The target is a carbon monoxide dehydrogenase sequence from Pseudomonadota: MYNFRYHKAETIENATSLIAQSDDPKILAGGHTLIPTLKQRLSQPSDIIDISSIDELKAITLGNGYITIGALCTHSQISNSPDIKKNLPGLSELANQIGDPQVRHKGTIGGSIANADPAADYPAAVLALEGEIMTSIKNHLAANFFVDMFETALVSDEIITGIRLKIPNSSTYKKFRNPASGYAMVGVFMARYDNDVKIAVTGASSSAYRMEDLEGLLNINFNNDIMADINIDTTNFNDDIHASAKYRGIILRVLLEEAILELR

The starting binder is a nanobody: QLQLVESGGGLVQAGGSLRLSCTASGSVLKEGWFRQGPGKEREFVAYIPVPDGTTYYADSVKGRFTISRDNAKNTLYLQMNSLKSEDTAVYYCAAVEAYGYDDDVWGKGTRVTVSS

Folding the sequences together gives this model.
Amino acid sequence: MYNFRYHKAETIENATSLIAQSDDPKILAGGHTLIPTLKQRLSQPSDIIDISSIDELKAITLGNGYITIGALCTHSQISNSPDIKKNLPGLSELANQIGDPQVRHKGTIGGSIANADPAADYPAAVLALEGEIMTSIKNHLAANFFVDMFETALVSDEIITGIRLKIPNSSTYKKFRNPASGYAMVGVFMARYDNDVKIAVTGASSSAYRMEDLEGLLNINFNNDIMADINIDTTNFNDDIHASAKYRGIILRVLLEEAILELR
Amino acid sequence: QLQLVESGGGLVQAGGSLRLSCTASGSVLKEGWFRQGPGKEREFVAYIPVPDGTTYYADSVKGRFTISRDNAKNTLYLQMNSLKSEDTAVYYCAAVEAYGYDDDVWGKGTRVTVSS
């Protein structure tokens, strides 16, 4: 009665073809999903398309001033990668602070980015590192990818295949975590390039965002002295019984100052 | 396997109120309400990551709907006030998978019909 066909795709092109041929496909990635919350199917699928055997989805590749991370790379794989530790230390630090060790061995960067949870860690890194979200259909600039809570630029049946990140001279991730959930109450990713400073914030509001005004000031004078003249606008910050918007603004200032000190 | 069961749906006049419940068979951390109206795509309604108490709402329901959770009962609530015909939908609760580990867990849905 409720039968489905199981397919093991060996390439992204093969997976895309199988999706197009299926009436009601579901993507399976070794127990992981790359499907956004709003796009997840609620009915019995006609076809299951297993992408867990596609090697490029699990690779970390260095080249041409970029690191490309396959969508099925686990948080543990990212945290422990020598290439990431050397070239993107902020990302290694970020990945190591996700959940607990069991979560880090199972959860993936592609799944986390597809979910677009307002308090997720990776969106700050992807924004600050001038990231591209690579998919079965096209590449999305990080600046255009995170639309709203649980909403991304992905369309139905579009699969994240990898994340491409521009290598900075230095980077760091500072996080004030909610002790019960482990999610960022406020998280700050900061990266320095030759003539550019990139700063992204997660957890403080409905989605991750760049601090472009502060980037400009720090690009001229990378020093904590300028923080005395900065007014952090908390108008759109989260406000709850555990932390007011004003308190989150204070936390953000502390994390920014710590990041500036570390990257001087 | 975690299971979610919604209840409390029904027929209500515009301007009225309903309270939806979602009971989980085990511990959940991050839960939300989603809905699908006739001929529409599924959309986000409200979200509460347990236990920090931060609440998130779609603009279309802000000020009218309140999400809350009773952790002792593993039960998520959606208090819906000042209901409009546009709120007519099947309402789903979901346990949102946070770390890219697995699919979200969905309930079967409860129907809310708002008559004019």
């Amino acid at each position: 009665m409720y039968n489905f066909r199981y397919h093991k795709a060996e390439t992204i092109e093969n997976a895309t073809s199988l999706i197009a041929q299926s009436d009601d496909p579901k993507i399976l990635a070794g127990g992981h999903t790359l499907i956004p919350t709003l796009k997840q199917r609620l009915s019995q699928p006609s076809d299951i398309i297993d992408i867990s055997s596609i090697d490029e989805l699990k690779a970390i590749t260095l080249g041409n001033g970029y690191i490309t991370i396959g969508a099925l790379c686990t948080h543990s794989q990212i945290s422990n990668s020598p290439d990431i530790k050397k070239n993107l230390p902020g990302l290694s630090e970020l990945a190591n602070q996700i959940g607990d060790p069991q979560v880090r061995h199972k959860g993936t960067i592609g799944g986390s980015i597809a979910n677009a949870d307002p308090a997720a860690d990776y969106p700050a890194a992807v924004l600050a590192l001038e990231g591209e979200i690579m998919t079965s259909i096209k590449n999305h600039l990080a600046a255009n990818f995170f639309v709203d809570m649980f909403e991304t630029a992905l369309v139905s049946d579009e699969i994240i295949t990898g994340i491409r990140l521009k290598i900075p001279n230095s980077s760091t991730y500072k996080k004030f975590r909610n002790p019960a959930s482990g999610y960022a109450m406020v998280g700050v990713f900061m990266a320095r390039y030759d003539n550019d400073v990139k700063i992204a914030v997660t957890g403080a509001s409905s989605s991750a965002y760049r601090m472009e005004d502060l980037e400009g000031l720090l690009n001229i004078n990378f020093n904590n002295d300028i923080m005395a003249d900065i007014n952090i606008d908390t108008t759109n910050f989260n406000d709850d019984i555990h932390a007011s918007a004003k308190y989150r603004g204070i936390i953000l200032r502390v994390l920014l100052e710590e990041a500036i000190l570390e990257l001087r | 396997q975690l299971q979610l069961v919604e209840s409390g749906g029904g027929l209500v006049q515009a301007g009225g109120s309903l309270r939806l419940s979602c009971t989980a068979s085990g511990s959940v951390l991050k839960e939300g309400w989603f809905r699908q109206g006739p001929g529409k795509e599924r959309e986000f309604v409200a979200y509460i990551p347990v236990p920090d108490g931060t609440t998130y709402y779609a603009d279309s329901v802000k000020g009218r709907f309140t999400i809350s959770r009773d952790n002792a009962k593993n039960t998520l609530y959606l208090q819906m006030n000042s209901l409009k015909s546009e709120d007519t939908a099947v309402y789903y609760c979901a346990a949102v998978e946070a770390y890219g580990y697995d699919d979200d867990v969905w309930g079967k849905g409860t129907r809310v019909t708002v008559s004019s």

Both chains are numbered sequentially, without antibody conventions. Every structure and outcome here comes from computation rather than an assay. The target site includes a helical patch around T37 and L42, nonpolar P118, M149 and F150 near acidic D117, and loops bearing S181, Y183 and H242. Each mutant is compared with the working design, initially the starting nanobody.

The first mutant changes G to Y at position 100, D to L at 102 and D to Q at 104. G100 hydrogen-bonds through its backbone to target T108, D102 grazes target G31 to T33, and D104 hydrogen-bonds to target T37 and Q40. Predicted affinity falls, and the mutant is dropped. No reliable pose emerges, so the cause is unclear.

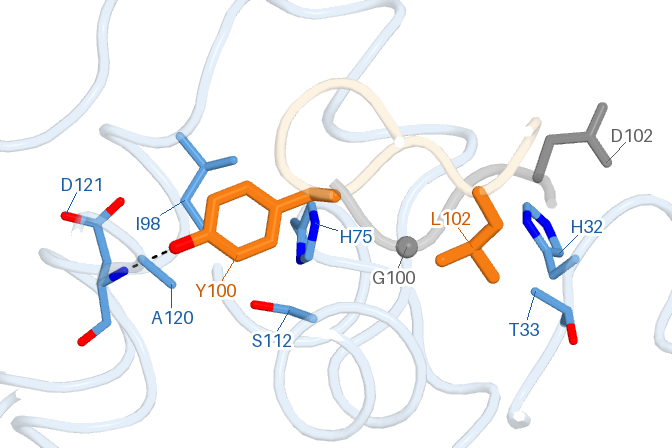
G to Y at 100 and D to L at 102 are shown near target H32, T33 and H75, with old side chains gray, new ones orange and target residues blue. Here and below, any dashes link polar atoms that lie close in one sampled model; some don't hold up in repeat predictions, and the text doesn't count them.

Next come T to K at position 54 and G to L at 100. T54 hydrogen-bonds to target D240 and R248, and G100 to target T108. This is a far poorer predicted binder and is discarded. Its placement is uncertain, but leucine may not fit where glycine lets the backbones meet.

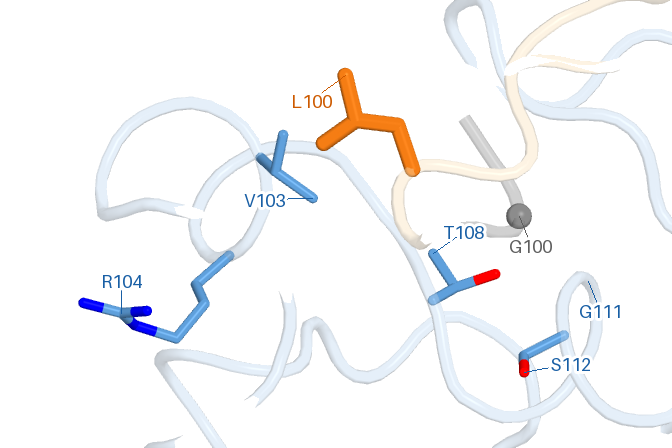
G to L at 100 is overlaid on the working pose near target V103 and T108.

Y to L at position 47 is paired with Y to S at 56. Y47 contacts target D117, P118 and F150, and Y56 target P118, M149 and N238. The modelled interaction gets much weaker, so both tyrosines stay. There is no trustworthy pose, though the smaller side chains probably cover the nonpolar patch less well.

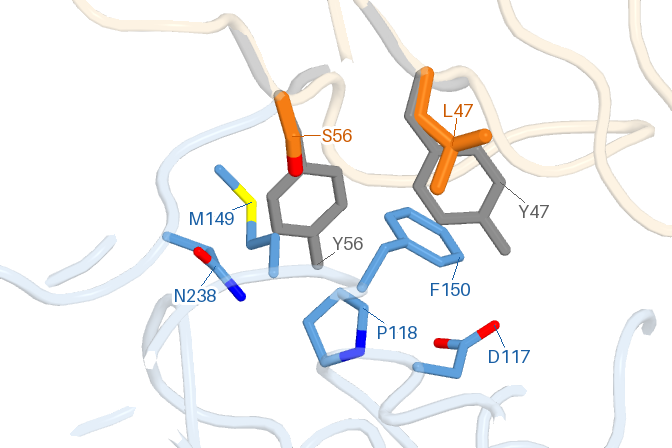
Y to L at 47 and Y to S at 56 are overlaid near target P118, M149 and F150.

Another mutant takes V to I at position 50, which skims target S181, and Y to H at 56, which rests on target P118 and M149. It underperforms badly in silico and is set aside, its pose unresolved. Histidine may be too small and polar for that surface, though isoleucine could contribute.

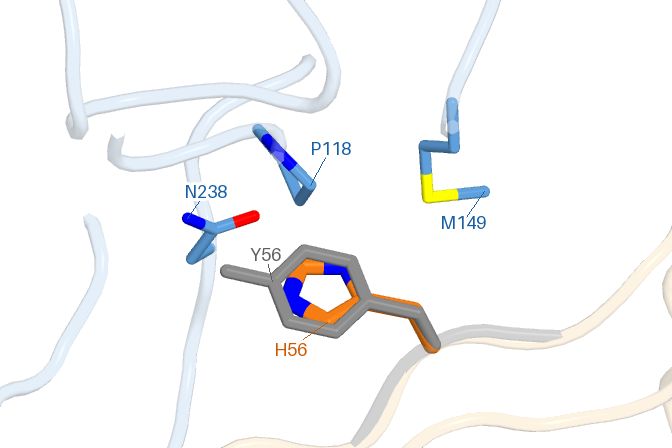
Y to H at 56 is overlaid near target P118, M149 and N238.

Y to W at position 56 and G to T at 100 again alter the ring on target P118 and the glycine bonded to target T108. Predicted affinity is lower, and neither is kept. Crowding at either position is plausible, but no dependable structure shows it.

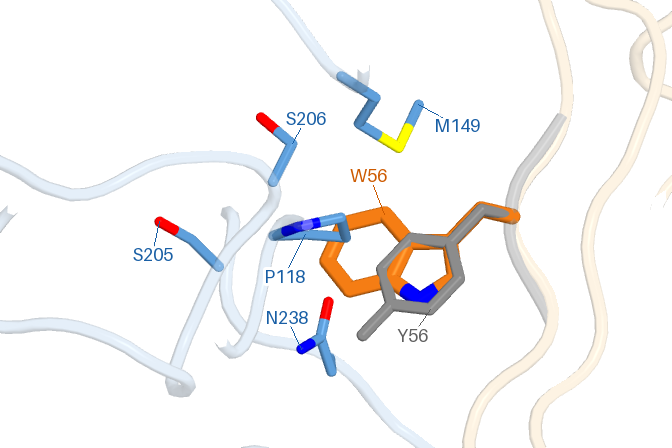
Y to W at 56 is overlaid near target P118, M149 and S205.

The next mutant combines G to L at position 100, Y to M at 101 and D to Y at 103. G100 bonds to target T108, Y101 lies against target K106 and G107, and D103 forms a salt bridge with target K26. Predicted affinity falls sharply, leaving the working design unchanged. With the pose uncertain, a distorted loop and a lost charge pair both remain possible.

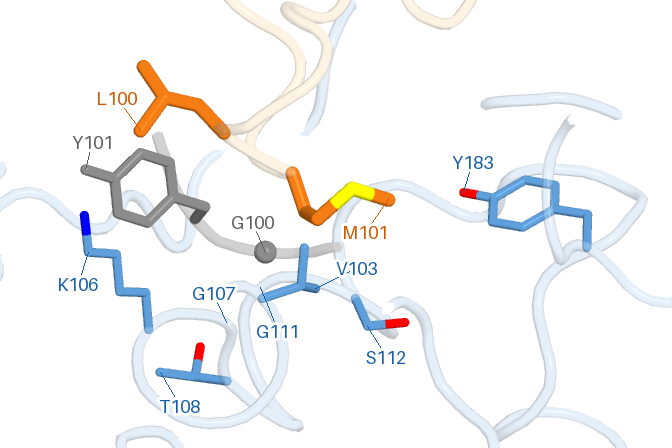
Y to M at 101 and G to L at 100 are overlaid near target K106, G107 and T108.

Y to D at both positions 99 and 101 follows. Y99 nestles among target I98, G99, V103 and Y183, with Y101 beside target K106. The result is a much poorer predicted binder, with no settled pose, and is rejected. Trading two rings for two charges may cost too much packing in this arrangement of the loop.

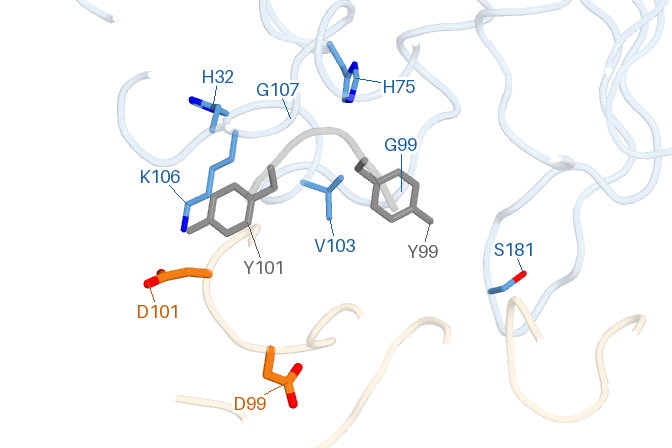
Y to D at 99 and 101 is overlaid near target G99, V103 and K106.

Y to D at position 99 returns with D to N at 103, replacing the ring beside target V103 and the acid paired with target K26. The modelled interaction is again far weaker, and the starting design stands. The geometry is unreliable, but aspartate may be costly among nonpolar neighbours, and asparagine cannot keep a salt bridge.

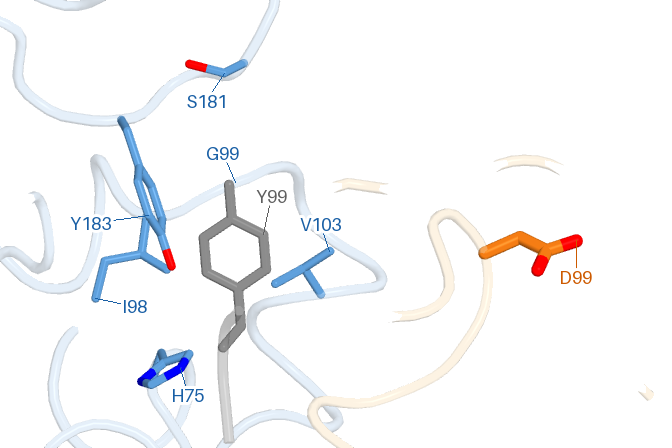
Y to D at 99 is overlaid near target I98, V103 and Y183.

Now P to R at position 49 joins D to Y at 104. P49 has no lasting target contact, while D104 hydrogen-bonds to target T37 and Q40. Predicted affinity rises, and this becomes the working design. The pose shifts: R49 forms a salt bridge with target D117 and leans on target Y183, Y104 rests on target T37, and binder K30 also pairs with target D117. Charge complementarity plausibly helps, although neither substitution is tested alone.

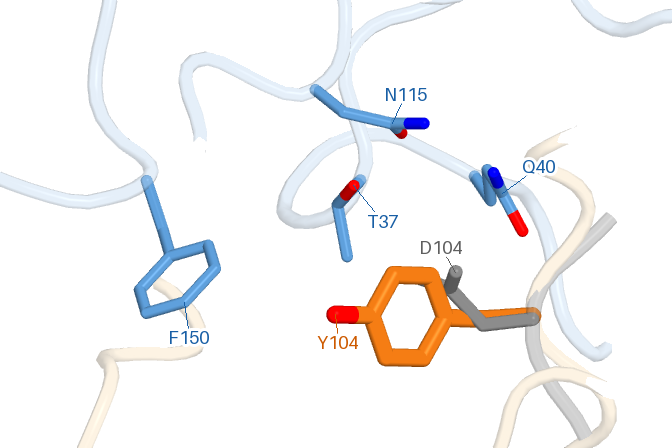
D to Y at 104 is shown with target T37 and Q40.

D to E at position 52 lengthens a side chain that hydrogen-bonds to target N178 and S181. Predicted affinity is essentially unchanged, so D52 stays. Glutamate keeps the bond to target S181 and still touches target N178, which may explain the tolerance.

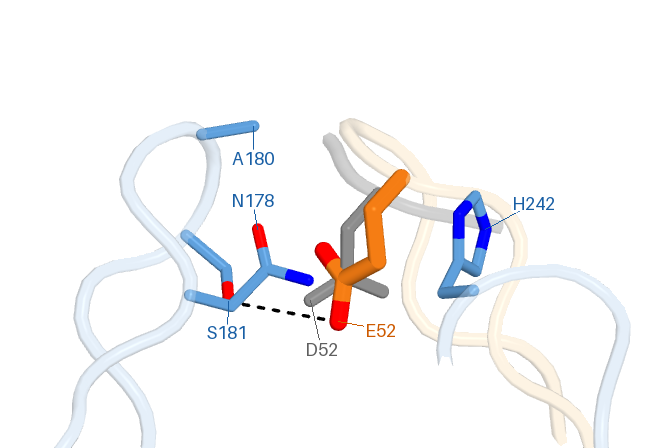
D to E at 52 is shown with target N178, S181 and H242.

L to F at position 29 comes with Y to N at 99. L29 only brushes target Y183, and Y99 now has no consistent partner. The mutant outperforms the working design in silico and replaces it. F29 settles against target S181 and Y183, while N99 makes no steady contact at this stage. Aromatic packing is the likelier explanation, but the two effects cannot be separated.

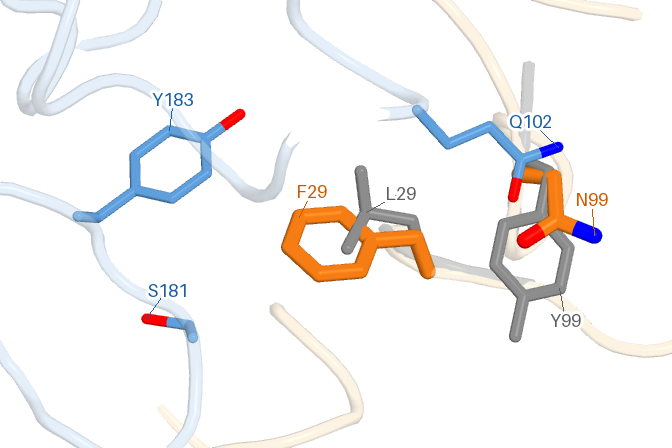
L to F at 29 and Y to N at 99 are shown with target Q102, S181 and Y183.

The next substitutions are D to E at position 52, T to F at 54 and Y to F at 56. D52 bonds to target N178 and S181, T54 to target H242, and Y56 covers target P118 and M149. Predicted affinity is far lower, and none is retained. In a shifted pose, F54 meets target Y183 to M185, F56 extends to target A119 and G203, and E52 loses the hydrogen bonds. The added packing apparently cannot replace the polar anchors.

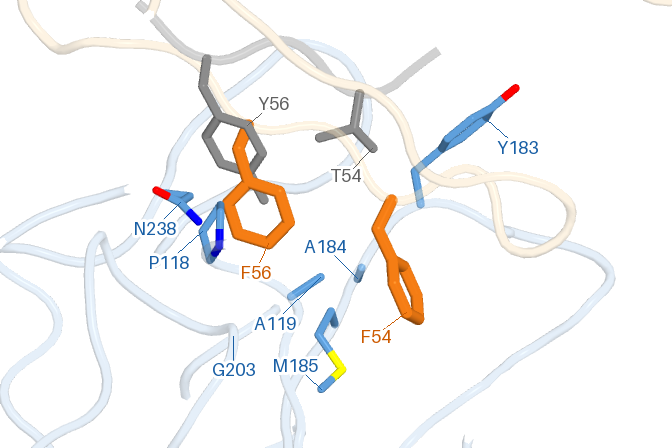
Y to F at 56 and T to F at 54 are shown with target P118, Y183 and M185.

T to I at position 55, V to A at 96 and Y to D at 101 are tried together. Only Y101 steadily touches the target, at H32, K106 and G107. The modelled interaction gets stronger, and all three carry forward. D101 merely grazes target V103, and I55 and A96 have no regular partners. Elsewhere, binder E41 gains a hydrogen bond to target S156 and binder Y56 reaches target F150, but the contacts do not clearly explain the gain.

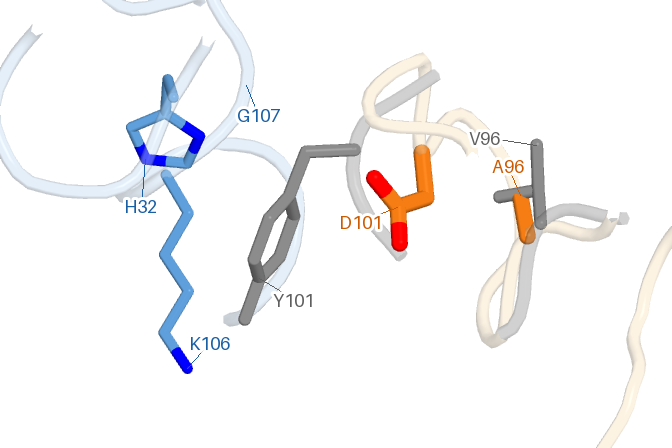
Y to D at 101 and V to A at 96 are shown with target H32, K106 and G107.

A to S at position 98 adds a hydroxyl to a residue in glancing contact with target V103. This is a better predicted binder and becomes the working design. Serine touches the same residue just as lightly, so any benefit may be indirect, perhaps through loop shape.

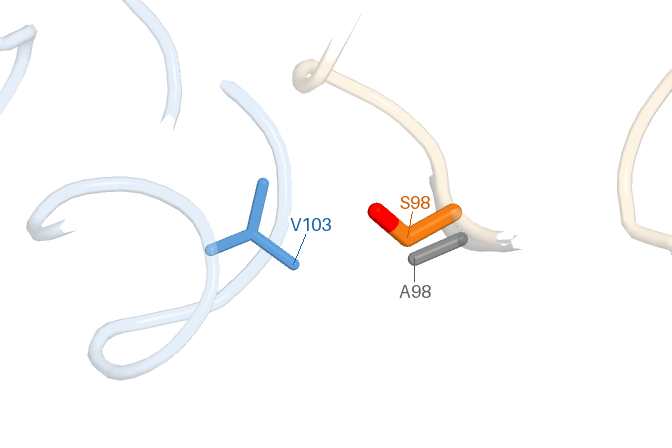
A to S at 98 is shown with target V103.

D to T at position 52 replaces the acid bonded to target N178 and S181. Predicted affinity falls steeply, and aspartate is retained. T52 keeps only a backbone hydrogen bond to target H242. Since glutamate alone was tolerated earlier, this position seems to need a carboxylate that can reach target S181.

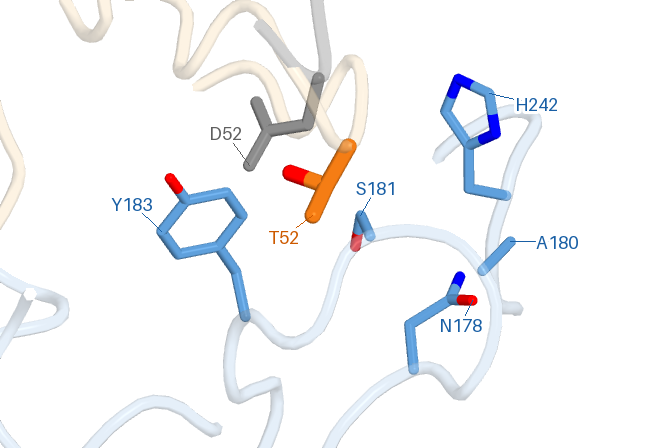
D to T at 52 is shown with target N178, S181 and H242.

Another mutant changes G to D at position 100 and D to E at both 101 and 103. By now G100 bonds through its backbone to target H75, D101 forms a salt bridge with target K106, and D103 contacts target H32 and T33. It underperforms severely in silico and is dropped. D100 still bonds to target H75, but E101 loses the salt bridge, E103 loses its hydrogen bond to target T33, and binder D102 releases target N115. The bulkier loop probably no longer seats properly.

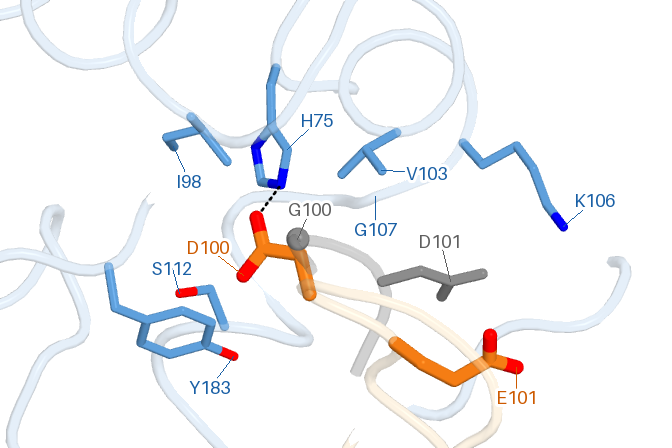
G to D at 100 and D to E at 101 are shown with target H75, V103 and K106.

The best design, a far better predicted binder than the start, carries F29, R49, I55, A96, S98, N99, D101 and Y104: QLQLVESGGGLVQAGGSLRLSCTASGSVFKEGWFRQGPGKEREFVAYIRVPDGTIYYADSVKGRFTISRDNAKNTLYLQMNSLKSEDTAVYYCAAAESNGDDDYVWGKGTRVTVSS

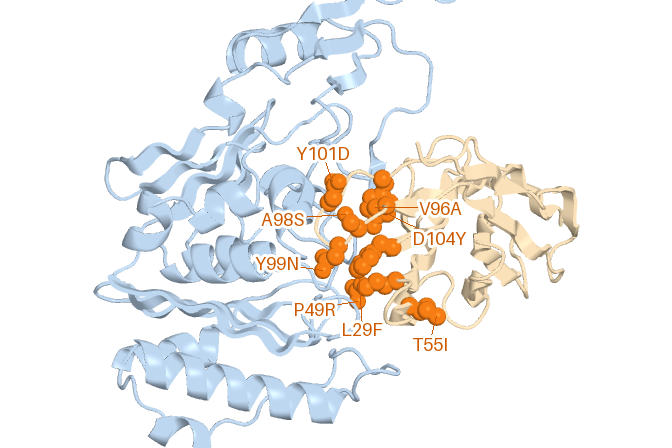
The final complex shows the target in pale blue and the binder in pale orange, with substituted side chains as orange spheres.

The predictions favor a binder that covers the target's nonpolar patches with aromatics: F34, Y92 and W106 on the helix around target T37 and L42; F44, Y47 and Y56 across target P118, M149 and F150; and F29 on target Y183. They also favor matched polar groups, with R49 facing target D117, an acid at 52 reaching target S181, and T54 bonding to target H242. In the binder's long loop, they prefer serine at 98, glycine at 100 and short aspartates at 101 to 103, which meet target K106, N115 and T33.

The clearest thing to avoid is threonine at 52. Replacing G100, T54, Y56 or D103, or placing aspartate at 99, also accompanies lower predicted affinity every time, though always alongside other substitutions.